The target is a MarR family DNA-binding transcriptional regulator from Mucilaginibacter, or possibly one domain of it: MNVNESISSQLKRIARLYTRRLSVDLTNLKINGYYEVLLTLYDQKEFLTQKKLSMLLHIDKSRMVNIIYYLTQKGYTYVEQNKLDRREHFVFLSNKGEDIIPLIKSAVLKNNLLLRAGITENEFDSFMTVLSMVENNLLTAL

The starting design is a 68-residue minibinder: GESKELANYFIRRMKRLKKEVKDGSMAEKLEQAIKDLEKGKKSGDTEDAERTAEKVMMSAFKVLEREQ

Predicted starting complex, target first:
């Protein structure tokens, strides 16, 4: 068994490479690779607490707190008390956070096109199908 | 800064929700909540309009989920 061929190792490596390539287009924004949090806030289908964000993105709650603190310090997010339940605090995109969303989406589109280079439509469809099945197996086992 | 930022965010988000929903009754509720926030901003008190907007947006999210 080749340790470098482990599924876990390869998935982690691909994720790091993806984020690093994406950073080339986004480096001046200083978002430290946290683009997925910003996109989730932009397309939210419910008001989001830090706990809900951590659950949606499968990121540890303590790490999510640090991410939101960082993004808030950069002016991209802010935290506001729920008007209907003062025990909760929601995370929102600031105006500055909303302004960079098109830049993030463009960089993601570009990076996704690079991912498919030299891969046929059928090969990519098969890859995505298997990837989804693997993800579902992991979710079911939790 | 902080007093108007949330009202401005709700207006922007509800304008997007209004374009996304197909339900005409929901679109009218969103438009009214936007108008109430704009009025509150001019008067300097957005608290009641923000509470109403939060409820309207929660309903809009549910409508969008069903329309998917």
């Amino acid at each position: 068994m080749n340790v470098n061929e482990s599924i876990s190792s390869q998935l982690k490596r691909i994720a790091r490479l993806y984020t690093r390539r994406l950073s080339v287009d986004l480096t001046n924004l200083k978002i430290n690779g946290y683009y997925e949090v910003l996109l989730t806030l932009y397309d939210q289908k419910e008001f989001l607490t830090q706990k809900k964000l951590s659950m949606l993105l499968h990121i540890d709650k303590s790490r999510m707190v640090n991410i939101i603190y960082y993004l808030t310090q950069k002016g991209y997010t802010y935290v506001e008390q729920n008007k209907l339940d003062r025990r909760e605090h929601f995370v929102f995109l600031s105006n500055k956070g909303e302004d960079i969303i098109p830049l993030i989406k463009s960089a993601v589109l570009k990076n996704n096109l690079l991912l498919r280079a030299g891969i046929t439509e059928n090969e990519f469809d098969s890859f995505m199908t298997v990837l989804s099945m693997v993800e579902n197996n992991l979710l079911t086992a939790l | 800064g902080e007093s108007k930022e949330l009202a401005n965010y709700f207006i922007r988000r509800m304008k997007r929700l209004k374009k996304e929903v197909k339900d005409g009754s929901m679109a009218e509720k969103l438009e009214q909540a936007i108008k109430d926030l704009e009025k509150g901003k001019k008067s300097g008190d957005t608290e009641d309009a923000e509470r109403t907007a939060e409820k309207v947006m929660m309903s809009a999210f549910k409508v969008l989920e069903r329309e998917q």

The site combines strand residues of the target (Tyr78, Glu80, Phe92), two loops (Gln44 to Phe47, and Asn82 to Leu84) and neighboring helical residues, including acidic Asp43 and Glu98. The binder meets it with helices 1 and 3. Every structure and outcome here comes from prediction, and nothing has been measured. Each trial alters the template, meaning the best design so far, and all changes are in the binder.

Trial 1. Do Arg13→Gln and Glu54→Gln make the binder stick better to the target?

Result: No, predicted binding stays roughly where it was. Binder position 13 trades a hydrogen bond to the backbone of target Gln44 for one to Glu98. Binder Gln54 keeps its hold on target Phe47 and the Lys83 backbone, leaves Leu84, and hydrogen bonds to Asn82. Gains and losses may simply cancel, and the starting design remains the template.

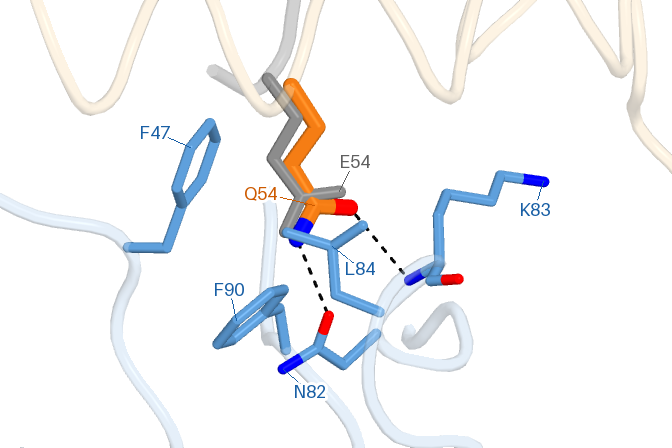
Glu54→Gln, with the old side chain in gray, the new one in orange, and target residues including Phe47, Asn82 and Lys83 in blue. Only one of the repeated predictions is pictured each time, with dashes for its possible hydrogen bonds; the text follows the consensus of the predictions, so the two can differ.

Trial 2. Should Glu54→Met be considered a downgrade from the template?

Result: No, it is a predicted upgrade. The glutamate lies against target Phe47 and Leu84 and hydrogen bonds to the Lys83 backbone. Methionine gives up that bond but nestles against all of these residues and reaches target Phe90 too. This patch is largely nonpolar, so a flexible, greasy side chain probably suits it better than a carboxylate, which is costly to take out of water. Met54 joins the template.

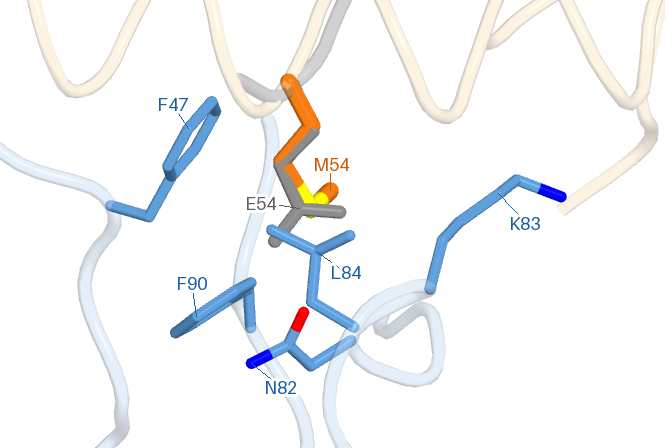
Glu54→Met among target Phe47, Lys83, Leu84 and Phe90.

Trial 3. Are Phe10→Leu, Arg13→Lys and Phe61→Arg harmful or helpful to the complex?

Result: Very harmful in the prediction, which can no longer place the binder reliably. In the template, binder Phe10 rests on target Phe47 and Phe92, binder Arg13 bonds to the target's Gln44 backbone, and binder Phe61 covers the target loop from Lys45 to Phe47. Losing the aromatic rings is a plausible cause, but the changes cannot be separated. None is kept.

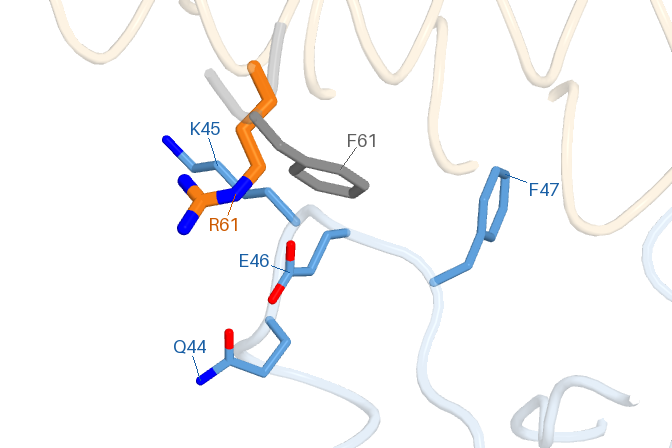
Phe61→Arg beside the target loop from Gln44 to Phe47.

Trial 4. Which better describes the variant with Glu47→Gln and Met54→Tyr: a stronger binder than the template, or a weaker one?

Result: A weaker one, as modeled. Neutralizing binder Glu47 removes the salt bridge it makes with target Lys83 in the current template. Binder Tyr54 still meets target Phe47, Leu84 and Phe90, but not Lys83, and nearby binder Met58 loses touch with Leu84. The rigid ring may fit less well than methionine, the lost charge may matter, or both. The template stands.

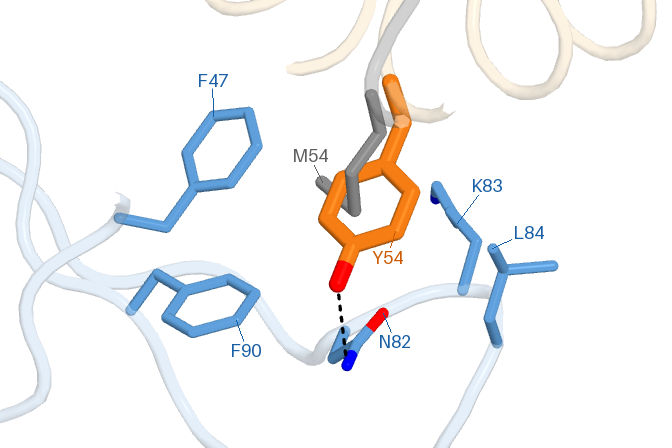
Met54→Tyr with target Phe47, Lys83, Leu84 and Phe90.

Trial 5. Are Tyr9→Asp, Arg16→Tyr and Glu20→Asp deleterious to binding?

Result: Yes, they are predicted to be strongly deleterious. Binder Asp9 still touches target Phe92, but it loses tyrosine's hydrogen bond to Gln44 and brings a negative charge close to Glu98. Binder Tyr16 retains none of arginine's contacts with target Tyr42 and Asp43, while binder Asp20 only grazes target Lys45. Adding an acid and removing a base likely suits this acidic part of the site poorly. The changes are dropped.

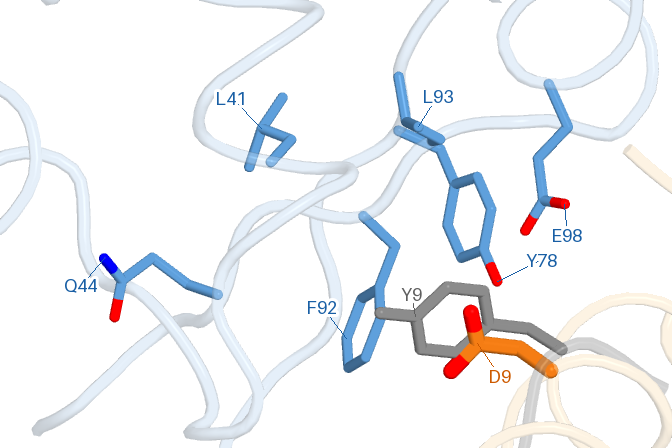
Tyr9→Asp near target Gln44, Phe92 and Glu98.

Trial 6. Is Lys55→Arg an upgrade over the template?

Result: No, it is computed to be a sideways move. Either side chain leans on target Leu84. Both are long and positively charged, so they probably do the same job here, and the template keeps its lysine.

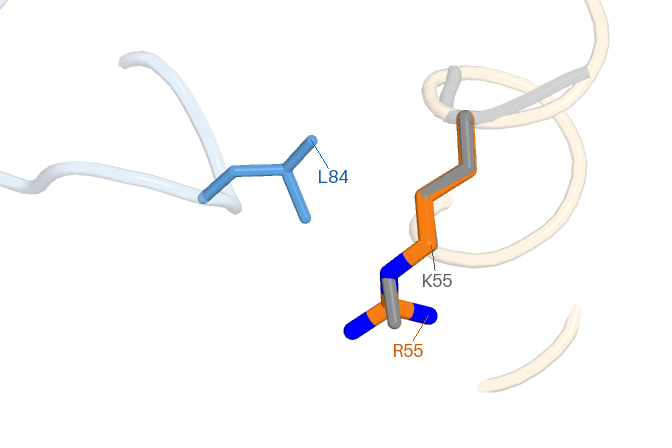
Lys55→Arg next to target Leu84.

Trial 7. Do Glu2→Asp, Leu6→Phe and Met54→Gln tighten the binder's grip?

Result: No, they make predicted binding worse. Binder position 2 has no lasting contact either way. Binder Phe6 keeps leucine's contacts with target Tyr78, Glu80 and Phe92 and adds Lys83. Binder Gln54 hydrogen bonds to target Asn82 and the Lys83 backbone but no longer reaches Phe90. This fits a preference for nonpolar contact at position 54, though the other changes may contribute. The template is unchanged.

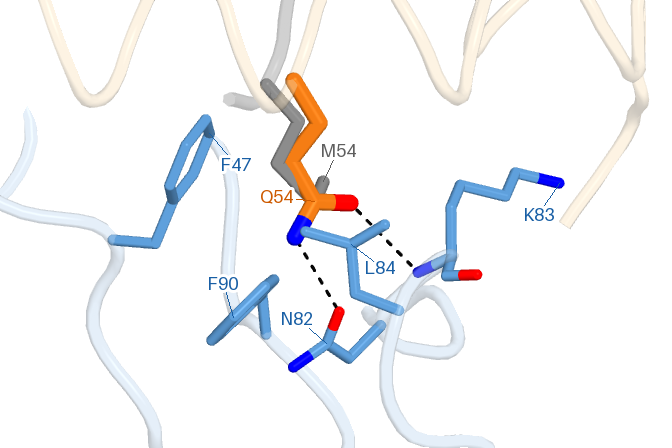
Met54→Gln with target Phe47, Asn82, Lys83 and Phe90.

Trial 8. Is the variant with Gly1→Glu, Arg16→Leu and Phe61→Met a downgrade?

Result: Yes, a large predicted downgrade. Binder position 1 stays clear of the target, and binder Met61 touches the same loop residues as the phenylalanine. The clearest loss is at binder position 16, where leucine can neither hydrogen bond to the backbone of target Tyr42 nor pair with Asp43. Binder Arg13 also loses its bond to target Gln44. That points toward Arg16, although methionine could be a poorer fit at 61 despite having the same neighbors. Nothing carries forward.

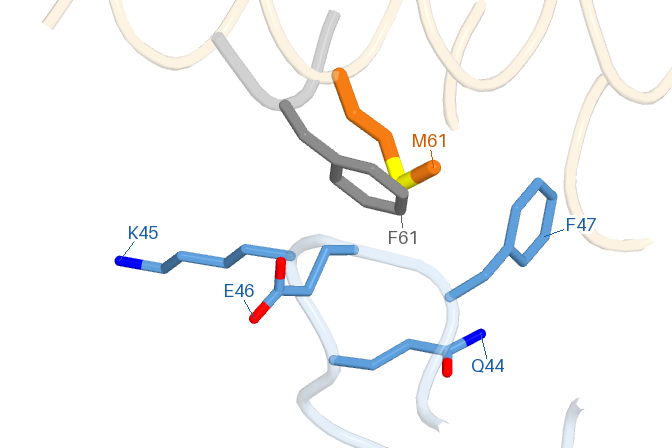
Phe61→Met alongside target Lys45, Glu46 and Phe47.

Trial 9. Do Arg12→Lys and Arg13→Asp harm or help the complex?

Result: They harm the modeled complex badly, leaving no dependable bound arrangement. In the template, binder Arg12 hydrogen bonds to target Asn95 and forms a salt bridge with Glu98. Lysine keeps the charge but lacks arginine's broad hydrogen-bonding head. Aspartate at binder position 13 would reverse a charge near the target's acids and be ill suited to replace the bond to the Gln44 backbone. Either could be responsible, and both are discarded.

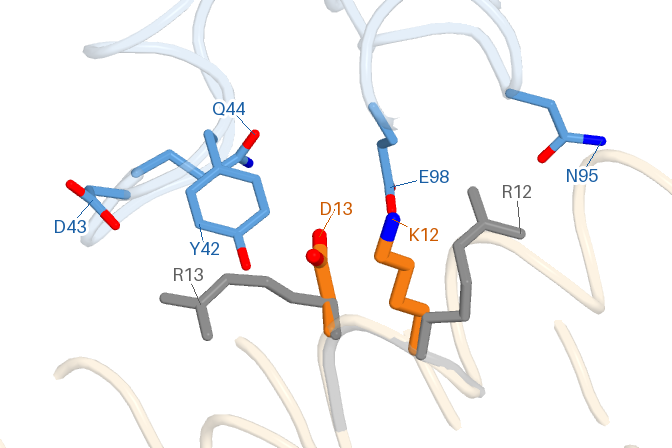
Arg12→Lys and Arg13→Asp laid onto the template's pose, near target Asp43, Gln44, Asn95 and Glu98.

Trial 10. Is the Phe61→His variant a stronger binder than the template, or a weaker one?

Result: It is predicted to be far weaker, and its position on the target becomes uncertain. This single change isolates binder Phe61, which lies across target Lys45, Glu46 and Phe47. Histidine is also a flat ring, but smaller and more polar, so the loop appears to need a substantial hydrophobic partner. Phe61 stays.

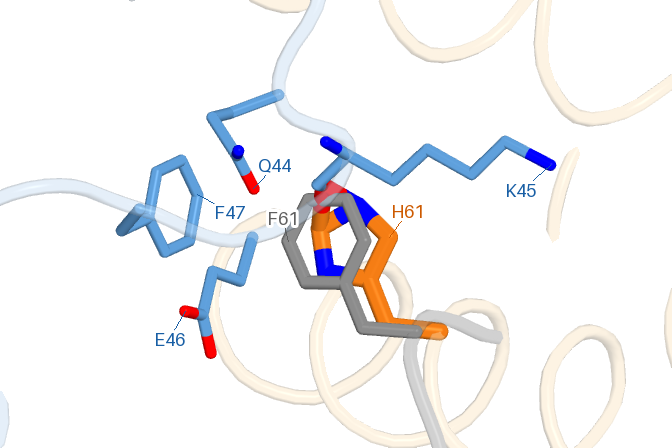
Phe61→His by target Gln44, Lys45, Glu46 and Phe47.

Trial 11. Is Glu20→Gln deleterious to binding?

Result: No, the predicted effect is neutral. Neither side chain makes a persistent contact with the target in this comparison, so removing the charge probably disturbs little. The template keeps Glu20.

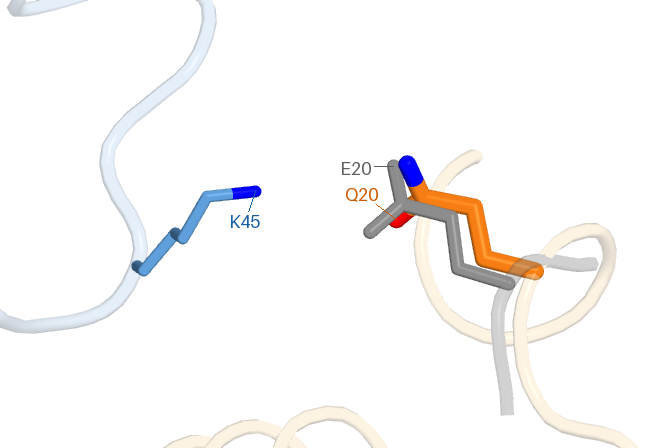
Glu20→Gln with target Lys45.

Trial 12. Does Arg12→Glu count as an upgrade?

Result: No, it is a severe computed downgrade, with no trustworthy placement of the binder. The arginine engages target Asn95 and pairs with Glu98. A glutamate there would face an acid with another acid, likely turning attraction into repulsion. With nothing else changed, the outcome can be traced to position 12, which remains arginine.

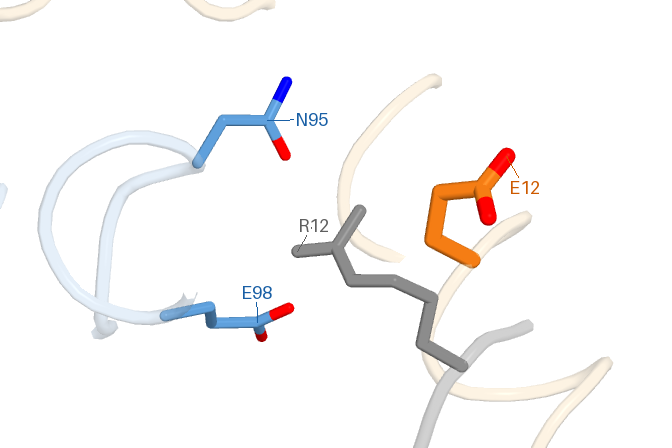
Arg12→Glu near target Asn95 and Glu98.

Trial 13. Does Glu50→Asn help the binder stick to the target?

Result: No, binding is expected to worsen. Binder Glu50 lies along target Lys83 and forms a salt bridge with it, whereas the shorter, neutral asparagine finds no stable partner. The bridge from binder Glu47 to the same lysine disappears too. Target Lys83 seems to favor negative charge nearby, and Glu50 is retained.

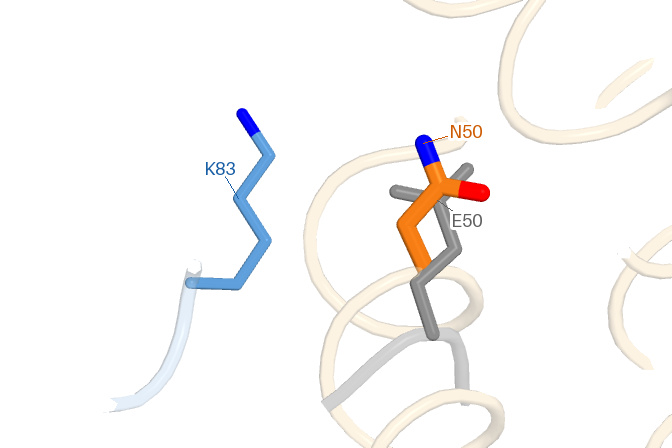
Glu50→Asn beside target Lys83.

Trial 14. Should Lys19→Pro with Arg51→Lys be considered a downgrade?

Result: No, the pair is a predicted upgrade, though the contacts do not readily explain it. Binder position 19 has no lasting target contact before or after, and proline usually disrupts a helix. Binder Arg51 rests on target Leu84, while the lysine only brushes Lys83 and Leu84. Elsewhere, binder Leu64 gains contact with target Lys45, but binder Tyr9 loses its hydrogen bond to target Gln44, and binder Arg16 its salt bridge to target Asp43. A small adjustment of the helices is one possibility. Both changes enter the template.

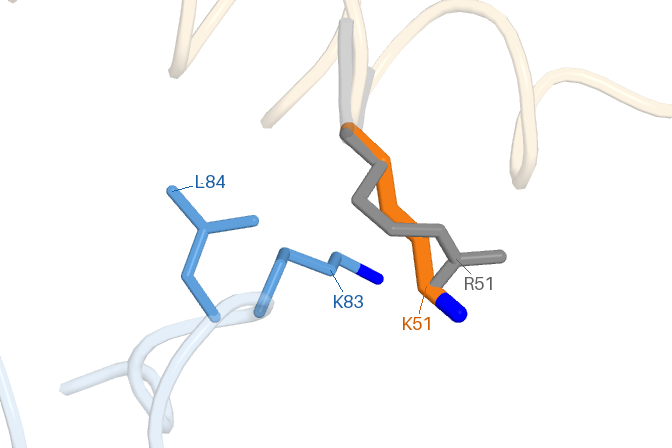
Arg51→Lys near target Lys83 and Leu84.

Trial 15. Are Gly1→Gln and Glu47→Asp harmful or helpful?

Result: Neither; they are roughly neutral in the prediction. Binder position 1 remains out of contact, and binder Asp47 preserves the salt bridge with target Lys83. A shorter acid apparently serves about as well here. The template stays as it is.

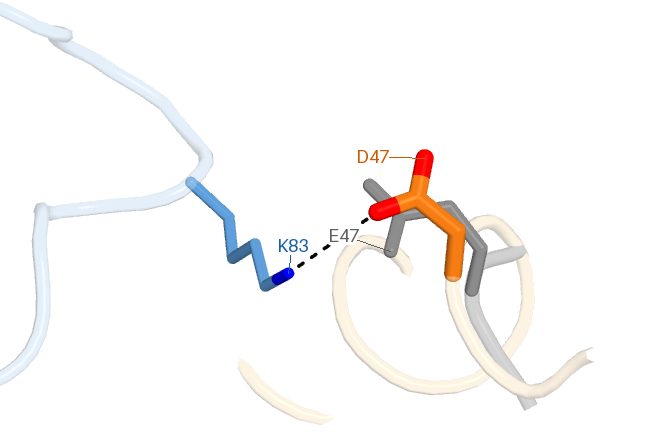
Glu47→Asp next to target Lys83.

Trial 16. Do Glu5→Arg, Lys18→Arg and Lys55→Arg give a stronger binder or a weaker one?

Result: A stronger one, as modeled. Binder Arg5 keeps glutamate's contact with target Tyr78 and adds a salt bridge to Glu80, while binder Leu6 shifts from target Glu80 to Lys83. Binder position 18 stays off the interface, and binder position 55 still leans on target Leu84. The new charge pair is the likeliest explanation, especially as Lys55→Arg alone is neutral in trial 6, but Arg5 is not tested by itself. All three changes carry forward.

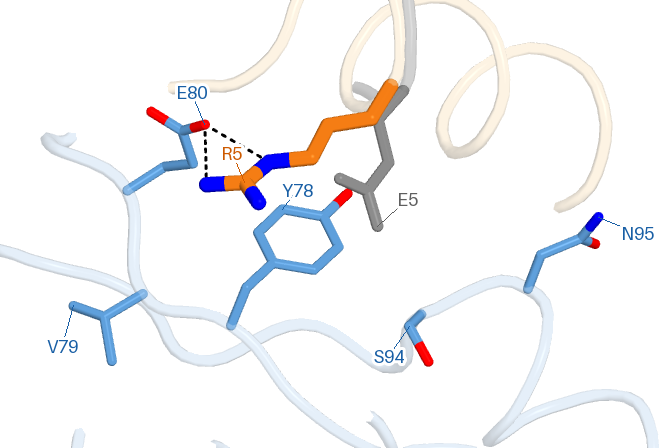
Glu5→Arg with target Tyr78, Glu80 and Asn95.

Trial 17. Are Met54→Gln and Phe61→Lys deleterious to binding?

Result: Yes, the predicted damage is large, and no reliable complex emerges. In the template, both binder residues touch target Phe47, with Met54 extending toward Phe90 and Phe61 along Lys45 and Glu46. Making both polar probably strips much of the hydrophobic cover from this patch, in line with trials 7 and 10. Neither change is kept.

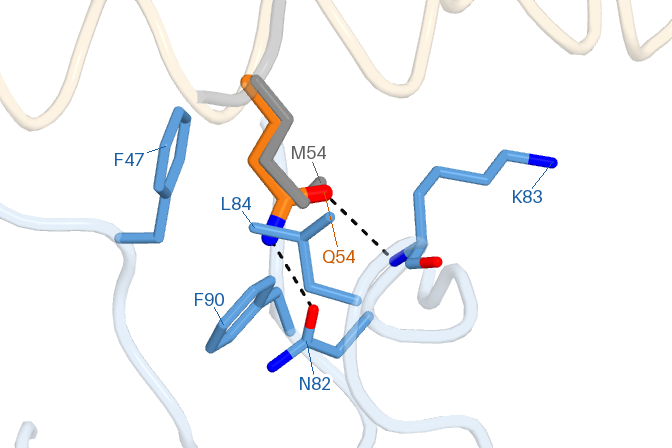
Met54→Gln among target Phe47, Lys83, Leu84 and Phe90.

Trial 18. Are Phe10→Lys, Arg13→Asn and Met57→Ala an upgrade over the template?

Result: No, they are a steep predicted downgrade, and the binding arrangement is unresolved. Lysine would put a charge where binder Phe10 meets target Phe47 and Phe92. Alanine removes most of the side chain that binder Met57 lays against target Phe47, and asparagine may be too short to reach the target's Gln44 backbone. Their separate effects are unknown, and the template holds.

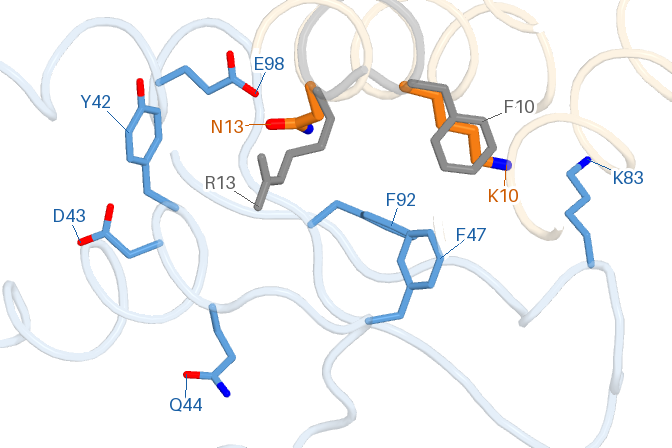
Arg13→Asn and Phe10→Lys laid onto the template's pose, with target Gln44, Phe47 and Phe92.

The best design overall is the one from trial 16, carrying Glu5→Arg, Lys18→Arg, Lys19→Pro, Arg51→Lys, Glu54→Met and Lys55→Arg. It is predicted to bind far better than the starting design, and its interface is modeled with confidence.

Its sequence is: GESKRLANYFIRRMKRLRPEVKDGSMAEKLEQAIKDLEKGKKSGDTEDAEKTAMRVMMSAFKVLEREQ

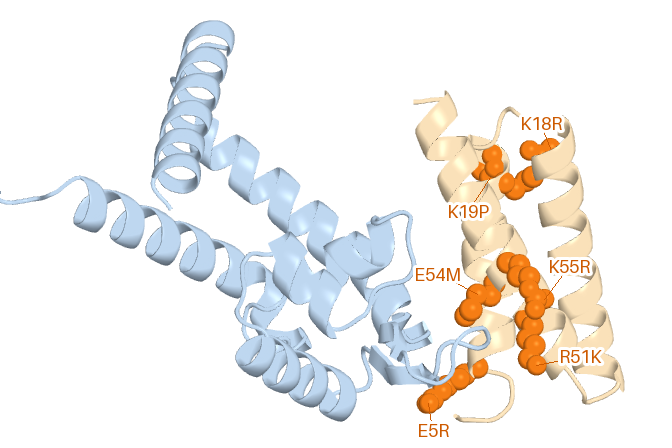
The whole final complex, with the target in pale blue, the binder in pale orange, and side chains that differ from the start as orange spheres.

For this target, the predictions favor a hydrophobic center around its Phe47, Leu84, Phe90 and Phe92, supplied by binder Phe10, Met54, Met57, Met58 and Phe61, with Leu6 and Tyr9 alongside. The cleanest evidence is for methionine over glutamate at 54 and phenylalanine over histidine at 61. Support for the others comes from contacts or combined changes.

Around that center, they favor complementary charges. Binder position 12 calls for arginine facing target Glu98, and binder position 50 for an acid facing target Lys83, with either glutamate or aspartate at binder position 47. With less certainty, they favor binder Arg5 near target Glu80 and binder Arg16 at the backbone of target Tyr42. Binder Pro19 and Lys51 are favored as a pair, for unclear reasons. The changes to avoid, by these predictions, are polar or charged replacements in the hydrophobic center, acids at binder positions 9, 12 and 13 near the target's own acids, and loss of the charge at binder position 50.